# Fitting a nanobody to a RelE/ParE family toxin

A site built from a strand and neighbouring helices poses a mixed chemical problem: a binder must accommodate backbone groups, nonpolar side chains and charges, all close together. Here the site belongs to a type II toxin-antitoxin system RelE/ParE family toxin from Enterococcaceae. All structures and binding outcomes below are computed predictions, and none comes from an assay.

Target sequence: MKYRVQLTHELMWDLTELSDYLVINFSETLSMKVLSELFDIFDSLAEFPYSGKDASFLMFTFEGYMYLPLKKNVVFYTINEEKKAVTLLRLFSVNEDPMQKFKEYLE

Starting nanobody: EVQLVESGGGLVKPGGSLRLSCAASGFTFSLSDMAWFRQAPGKEREFVSAIYVNGITRYARSVKGRFTISRDNAKNSLYLQMNSLRAEDTAVYYCAADNSELVPLPGDDYDYWGQGTLVTVSS

This is the structural model for those sequences.
Amino acid sequence: MKYRVQLTHELMWDLTELSDYLVINFSETLSMKVLSELFDIFDSLAEFPYSGKDASFLMFTFEGYMYLPLKKNVVFYTINEEKKAVTLLRLFSVNEDPMQKFKEYLE
Amino acid sequence: EVQLVESGGGLVKPGGSLRLSCAASGFTFSLSDMAWFRQAPGKEREFVSAIYVNGITRYARSVKGRFTISRDNAKNSLYLQMNSLRAEDTAVYYCAADNSELVPLPGDDYDYWGQGTLVTVSS
């Protein structure tokens, strides 16, 4: 059974910031490639919602959240089993202290 | 009342180009995520392309590099420029819009749909 995959507006903003960074510092071609690969990963959660890791192992206050550790980024998300929905919450660079950033998001 | 009206479909030879338009009314266009879907006879509706409120665009693998999505918020209009058309692009093309709190990924989760415009690619 497939899960519905949906994104918060905060995640869309995070993607905008990533795209802007890649365009300014590298190229539009690289930005499009990276975003395409990220969307492919997000789509895969429809069939494999538990392919990420339990975020409570990072911090106890992250109980009920999941994360995907990627090469350059970390994505935090939730799974709602009753609604069969995956909600992608935030994307952070590995270089910007993603655990602290997510802690501040949850406050 | 929400309305999405597609136009620009027609008959074209392989390798040709078409530009589809979608005129929108009855909702705040600039605050809505917009997408194109298509449905060939006997097949399920499939995602073609999206353009989000933040300007990020997305394309199905089968059309990437050939199709370009764009929007004009001043004219409440969505466009799809289709180049290098192939027989397998033959379908009814639908405009879709969503202004939900959460942004849906591909599928039939969009709130509003047009009636479609037929594109036929035939030699």

Residues are numbered sequentially along each chain, without antibody conventions. Initially, the binder's CDR3 pairs its backbone with target strand residues V5 and L7, while CDR2 lies against the helices around target M12 and F39. Framework residues R61 and K64 reach target D40 and S36, respectively. Each trial mutates the incumbent, the best binder design so far, and is compared with it.

## Trial 1: Y110F

Y110F is predicted to diminish binding sharply. Binder Y110, in CDR3, has no consistent contact with the target, yet removing its hydroxyl leaves the nanobody without a reliable placement. The contacts do not explain this, and tyrosine stays.

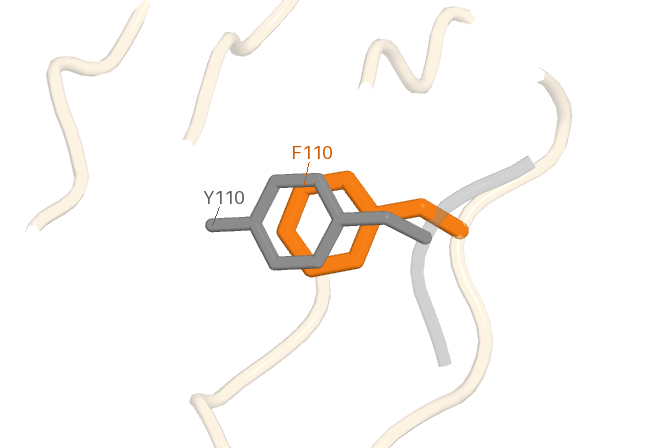
Y110F, with the old side chain gray and the new one orange; target residues, blue in other close-ups, are too distant to appear. Throughout, dashed lines are the polar contacts of just the one model drawn; the discussion ignores those that don't recur across predictions.

## Trial 2: D111K

D111K ranks higher and becomes the incumbent. Neither aspartate nor lysine at this CDR3 position engages the target steadily, so any benefit of the charge reversal is presumably indirect.

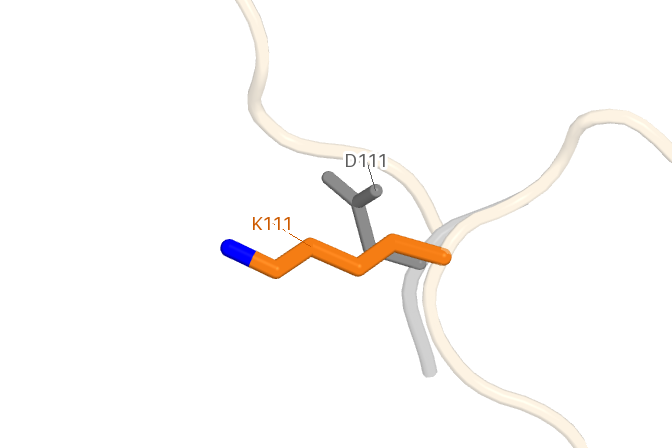
D111K, with no target residue near enough to draw.

## Trial 3: Y52D

Y52D is predicted to bind far worse and is discarded. The CDR2 tyrosine rests against target M12, whereas the aspartate variant cannot be placed with confidence. A small, charged group is probably a poor cover for methionine.

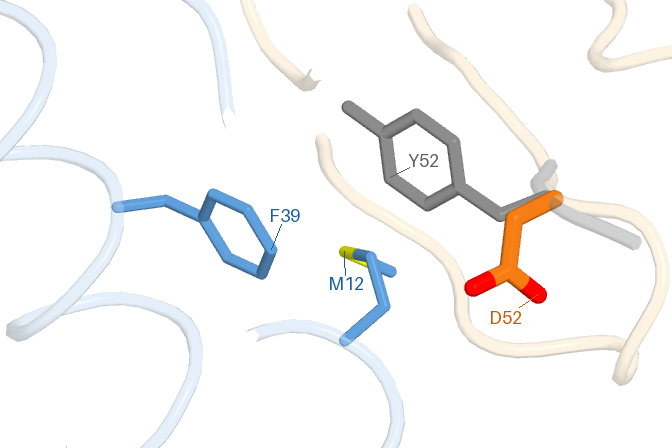
Y52D laid onto the earlier design's pose, with target M12 and F39.

## Trial 4: L102E

L102E ranks far lower, so leucine remains. In CDR3 it lies across target Q6 and T8; with glutamate, no dependable complex emerges. Although those neighbours are polar, pressing a carboxylate against them may cost too much hydration.

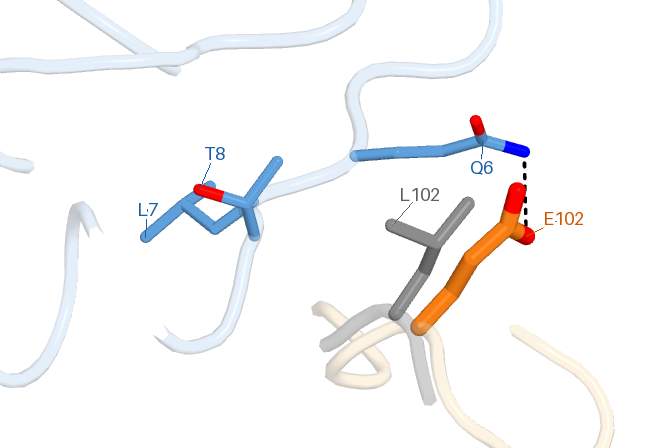
L102E beside target Q6, L7 and T8.

## Trial 5: R58S

R58S is predicted to diminish binding greatly and is dropped. The CDR2 arginine leans on target F39 and forms a salt bridge with target D43. Serine is likely too short for either role, and the variant's binding geometry is uncertain.

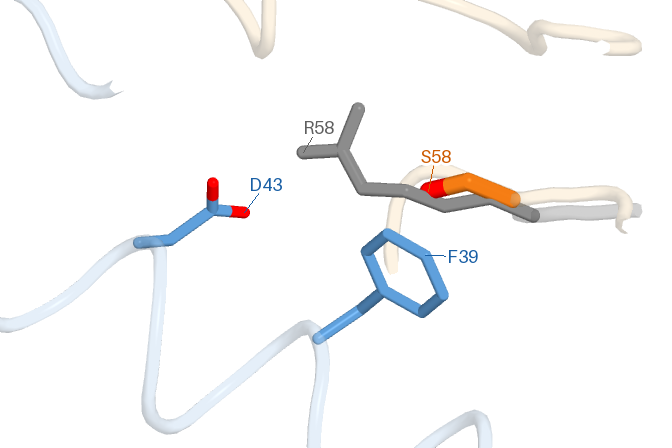
R58S with target F39 and D43.

## Trial 6: L102I/L105D

L102I/L105D ranks far lower, and neither mutation is kept. In the incumbent, L102 covers target Q6 and T8, while L105 bonds backbone to backbone with target V5 and nestles among target V5, L7, F39 and F42. The variant has no trustworthy placement. A charge in that hydrophobic cluster is a plausible cause, but the mutations are not tested separately.

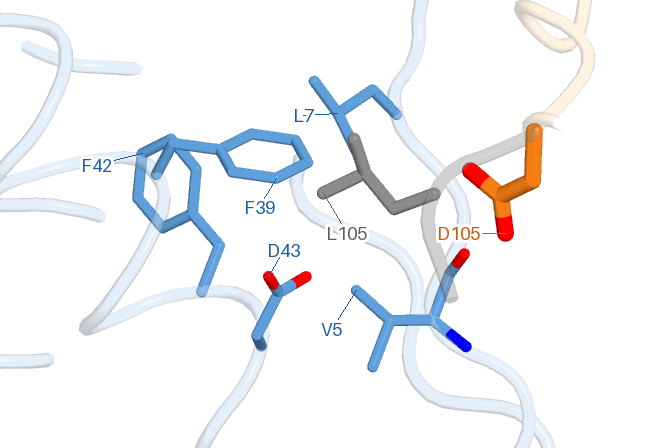
L105D among target V5, L7, F39, F42 and D43.

## Trial 7: R58Y/P104A

R58Y/P104A is predicted to bind worse and is set aside. Tyrosine preserves the contact with target F39 but exchanges the salt bridge to target D43 for a hydrogen bond to target D40. CDR3 position 104 only grazes target V5 either way. Lost charge pairing or lost proline rigidity could be responsible.

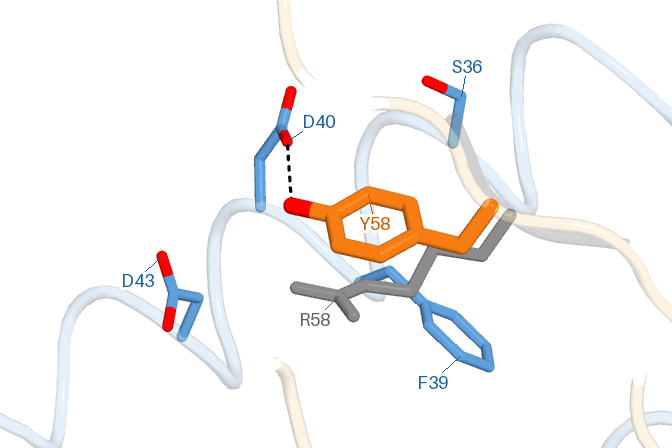
R58Y near target S36, F39, D40 and D43.

## Trial 8: V103I/P106M

V103I/P106M is predicted to boost binding greatly, and both CDR3 mutations are carried forward. Isoleucine retains valine's backbone hydrogen bond to target L7 and its packing against target L7 and M12, and also reaches target H9. Methionine meets target V5, D43 and A46, where proline had no lasting contact. Fuller packing probably helps, though neither mutation can be credited alone.

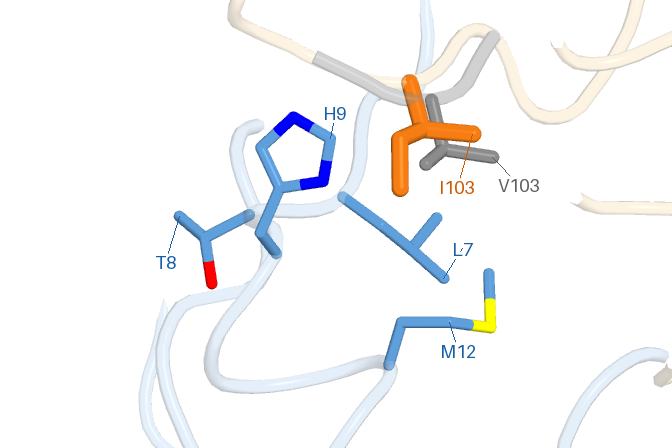
V103I with target L7, T8, H9 and M12.

## Trial 9: I103T

I103T ranks lower, leaving the incumbent in place. Threonine keeps the backbone bond and the contacts with target L7 and M12 but no longer reaches target H9. Smaller and more polar, it seems less suited to this largely nonpolar patch.

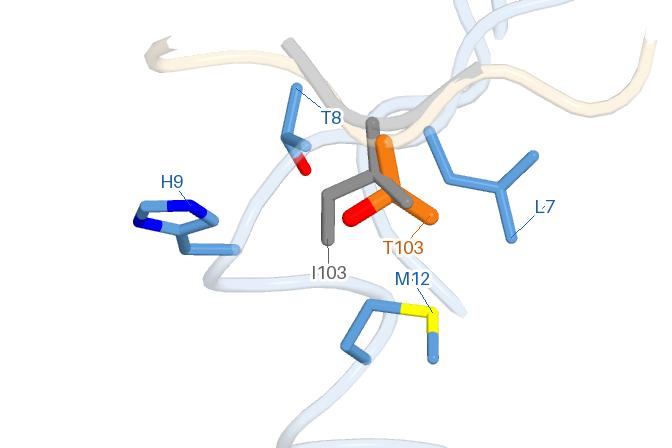
I103T facing target L7, T8, H9 and M12.

## Trial 10: D109S

D109S ranks about the same and is not adopted. The CDR3 aspartate lies against target R4 in a salt bridge, whereas serine merely brushes it. Binder L105 also loses contact with target L7, and binder M106 with target V5. The salt bridge appears to contribute little, perhaps because water competes for both charges.

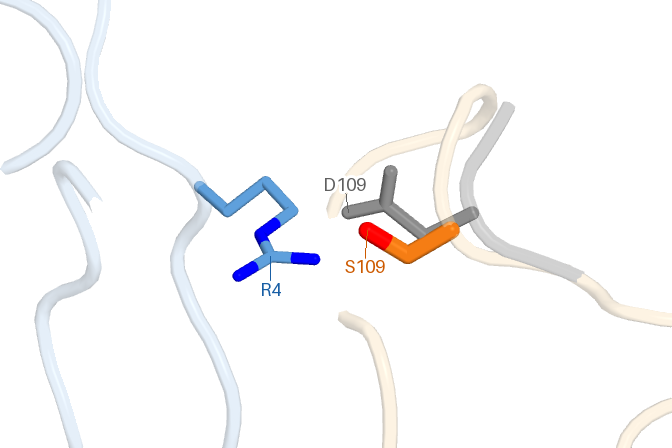
D109S next to target R4.

## Trial 11: M106N

M106N is predicted to bind better and gives the new incumbent. Methionine's packing against target V5, D43 and A46 is replaced by hydrogen bonds to the backbone of target Y3 and V5, plus contact with target R4 and V5. An amide can satisfy exposed groups along a strand edge, which plausibly explains the gain.

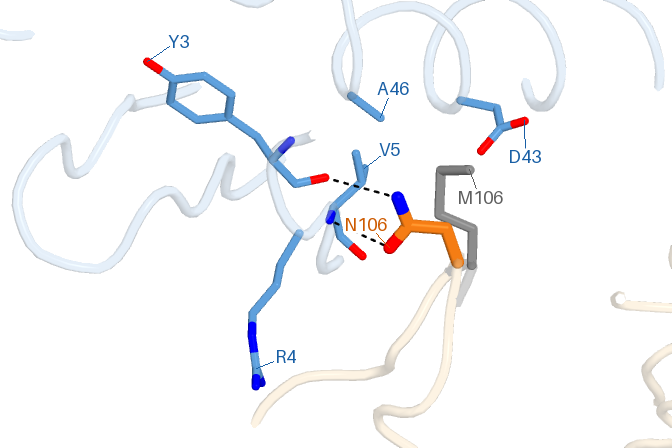
M106N with target Y3, R4, V5, D43 and A46.

## Trial 12: I103D

I103D ranks far lower and is rejected. Isoleucine sits against target L7, H9 and M12, but aspartate yields no convincing bound arrangement. Burying a charge beside leucine and methionine is the likely penalty.

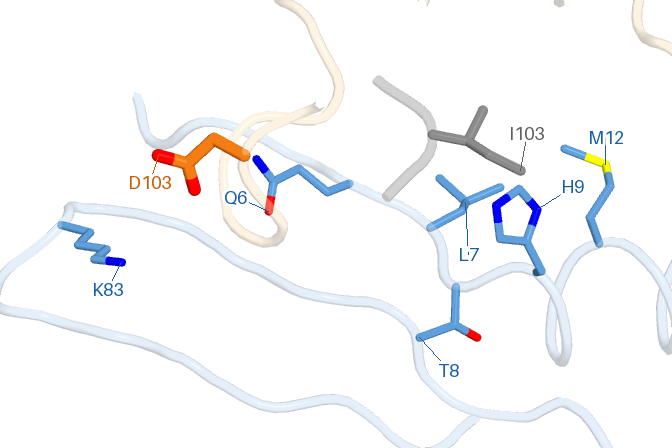
I103D laid onto the earlier design's pose, with target residues including L7, H9 and M12.

## Trial 13: L102S

L102S is predicted to diminish binding, so the incumbent stands. Leucine now spans target Q6, T8 and T87, of which serine touches only Q6. This suggests that the position needs enough bulk to cover the strand surface.

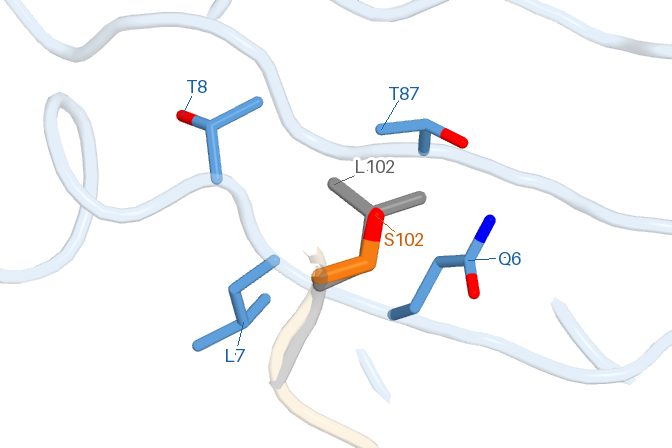
L102S beside target Q6, L7, T8 and T87.

## Trial 14: L102F/I103V

L102F/I103V leaves predicted binding essentially unchanged and is not retained. Phenylalanine adds target L7 to leucine's contacts, valine gives up target H9, and binder N54 stops packing against target M12. A gain may offset a loss, or both mutations may be nearly neutral.

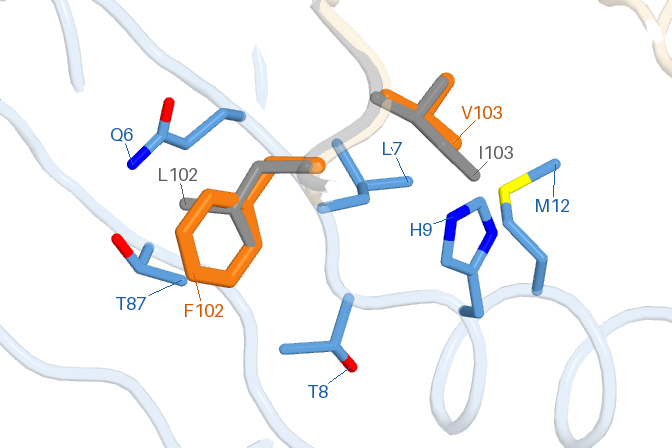
L102F/I103V with target Q6, L7, T8, H9, M12 and T87.

## Trial 15: I56W

I56W is predicted to bind far worse and is dropped. Tryptophan keeps this CDR2 position's contacts with target L15, L35 and F39 and adds target M12, T16 and S19, while binder D109 gains a hydrogen bond to target Q6. However, binder N54 loses its hydrogen bonds to target T16 and the M12 backbone, along with its packing there. The large ring apparently displaces a neighbour whose interactions are worth more than the added contact.

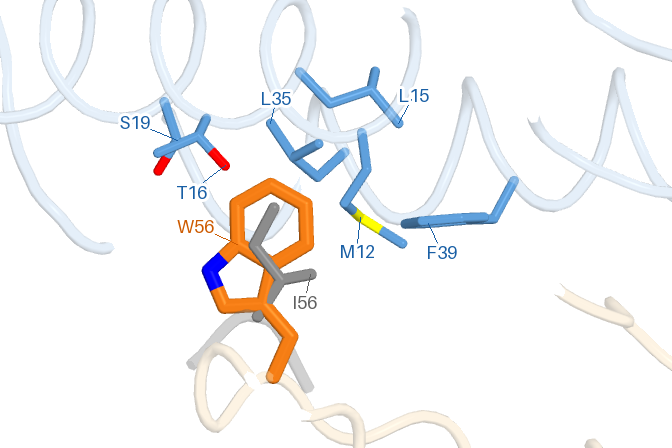
I56W among target M12, L15, T16, S19, L35 and F39.

## Trial 16: I103F

I103F ranks far lower, and isoleucine stays. The ring maintains the position's contacts and adds target T8, but packing is lost between binder N54 and target M12 and between binder L102 and target T87. Phenylalanine may be bulky enough to push these neighbours away.

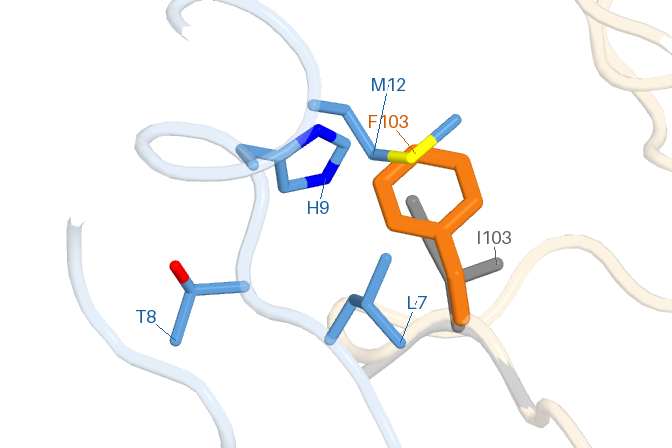
I103F against target L7, T8, H9 and M12.

## Trial 17: N106T

N106T ranks about level with the incumbent, which keeps asparagine. Threonine gives up target Y3 and R4, but hydrogen-bonds to the target V5 backbone through both its main chain and its hydroxyl, and touches target V5, D43 and A46. Either small polar residue seems able to satisfy the strand edge.

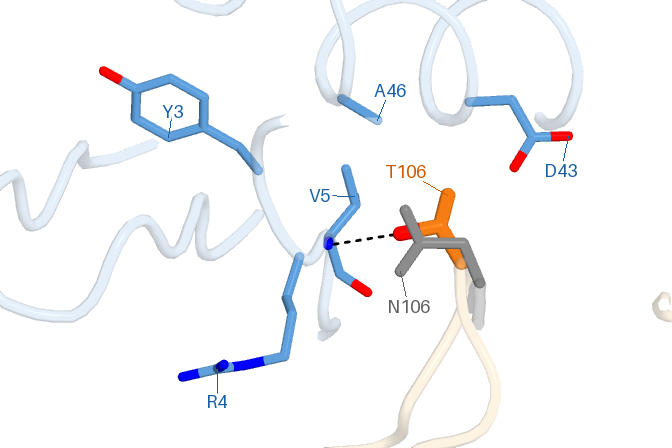
N106T near target Y3, R4, V5, D43 and A46.

## Trial 18: I103H

I103H is predicted to bind worse and is not kept. Histidine holds the backbone bond and the packing with target L7 and M12 but loses target H9. As with phenylalanine, binder N54 and L102 cease packing against target M12 and T87, respectively, again suggesting that a ring fits awkwardly.

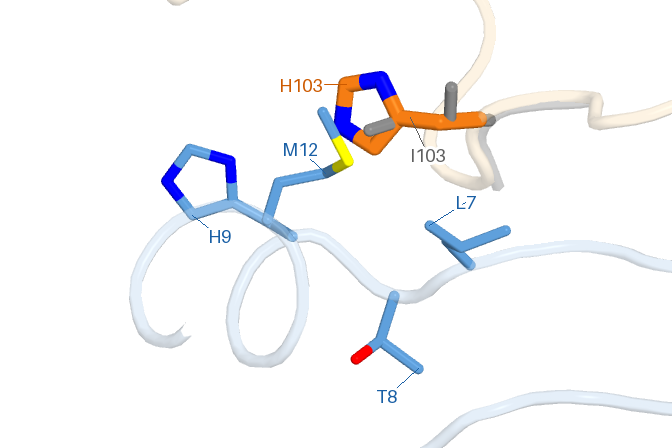
I103H with target L7, T8, H9 and M12.

## Trial 19: D109E

D109E makes little difference to predicted binding, and aspartate remains. Glutamate still lies against target R4 but forms no salt bridge. Together with D109S, this implies that the ion pair is dispensable.

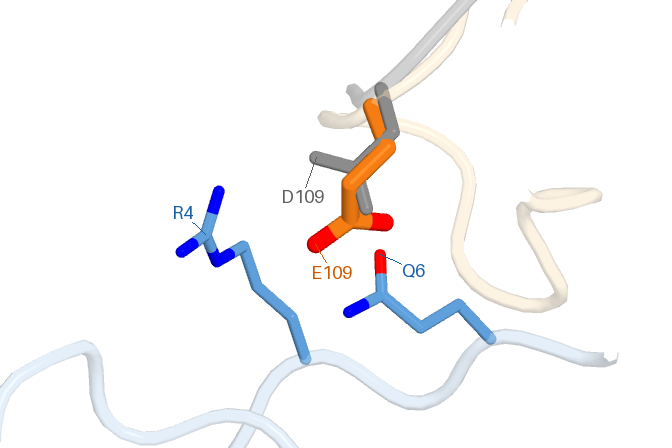
D109E beside target R4 and Q6.

## The final design: V103I/P106N/D111K

The best design is the incumbent from trial 11, which is predicted to bind far better than the starting nanobody.

Final sequence: EVQLVESGGGLVKPGGSLRLSCAASGFTFSLSDMAWFRQAPGKEREFVSAIYVNGITRYARSVKGRFTISRDNAKNSLYLQMNSLRAEDTAVYYCAADNSELIPLNGDDYKYWGQGTLVTVSS

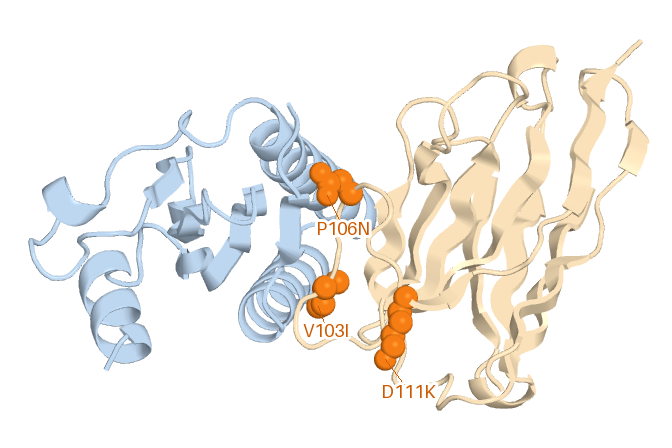
The final complex, with the target pale blue, the binder pale orange and the side chains changed by V103I/P106N/D111K as orange spheres.

## What this target wants from a binder

The predictions favor a CDR3 that pairs with the target strand through the backbone of binder positions 103 and 105, with hydrophobic side chains alongside. Position 103 suits a medium, branched aliphatic residue such as isoleucine, and polar, charged or aromatic replacements rank lower. Position 102 favors nonpolar bulk, and leucine at 105 occupies the cluster around target F39 and F42, although it is never varied alone. At binder position 106, the preference is for asparagine or threonine, which can hydrogen-bond to the target backbone.

Against the helices, the models favor keeping binder Y52 on target M12, and a compact I56 that leaves room for the hydrogen bonds of binder N54. Arginine is preferred at 58, though the final model shows its contact with target F39 without the salt bridge to target D43. Framework R61 and K64 keep their polar contacts but are untested.

At the margins, binder position 109 tolerates serine or glutamate, while Y110 and K111 are favored for reasons that direct contacts do not reveal. The predictions chiefly argue against acidic residues at the central packing positions and large rings at 56 or 103, where extra contact comes at the expense of neighbouring interactions.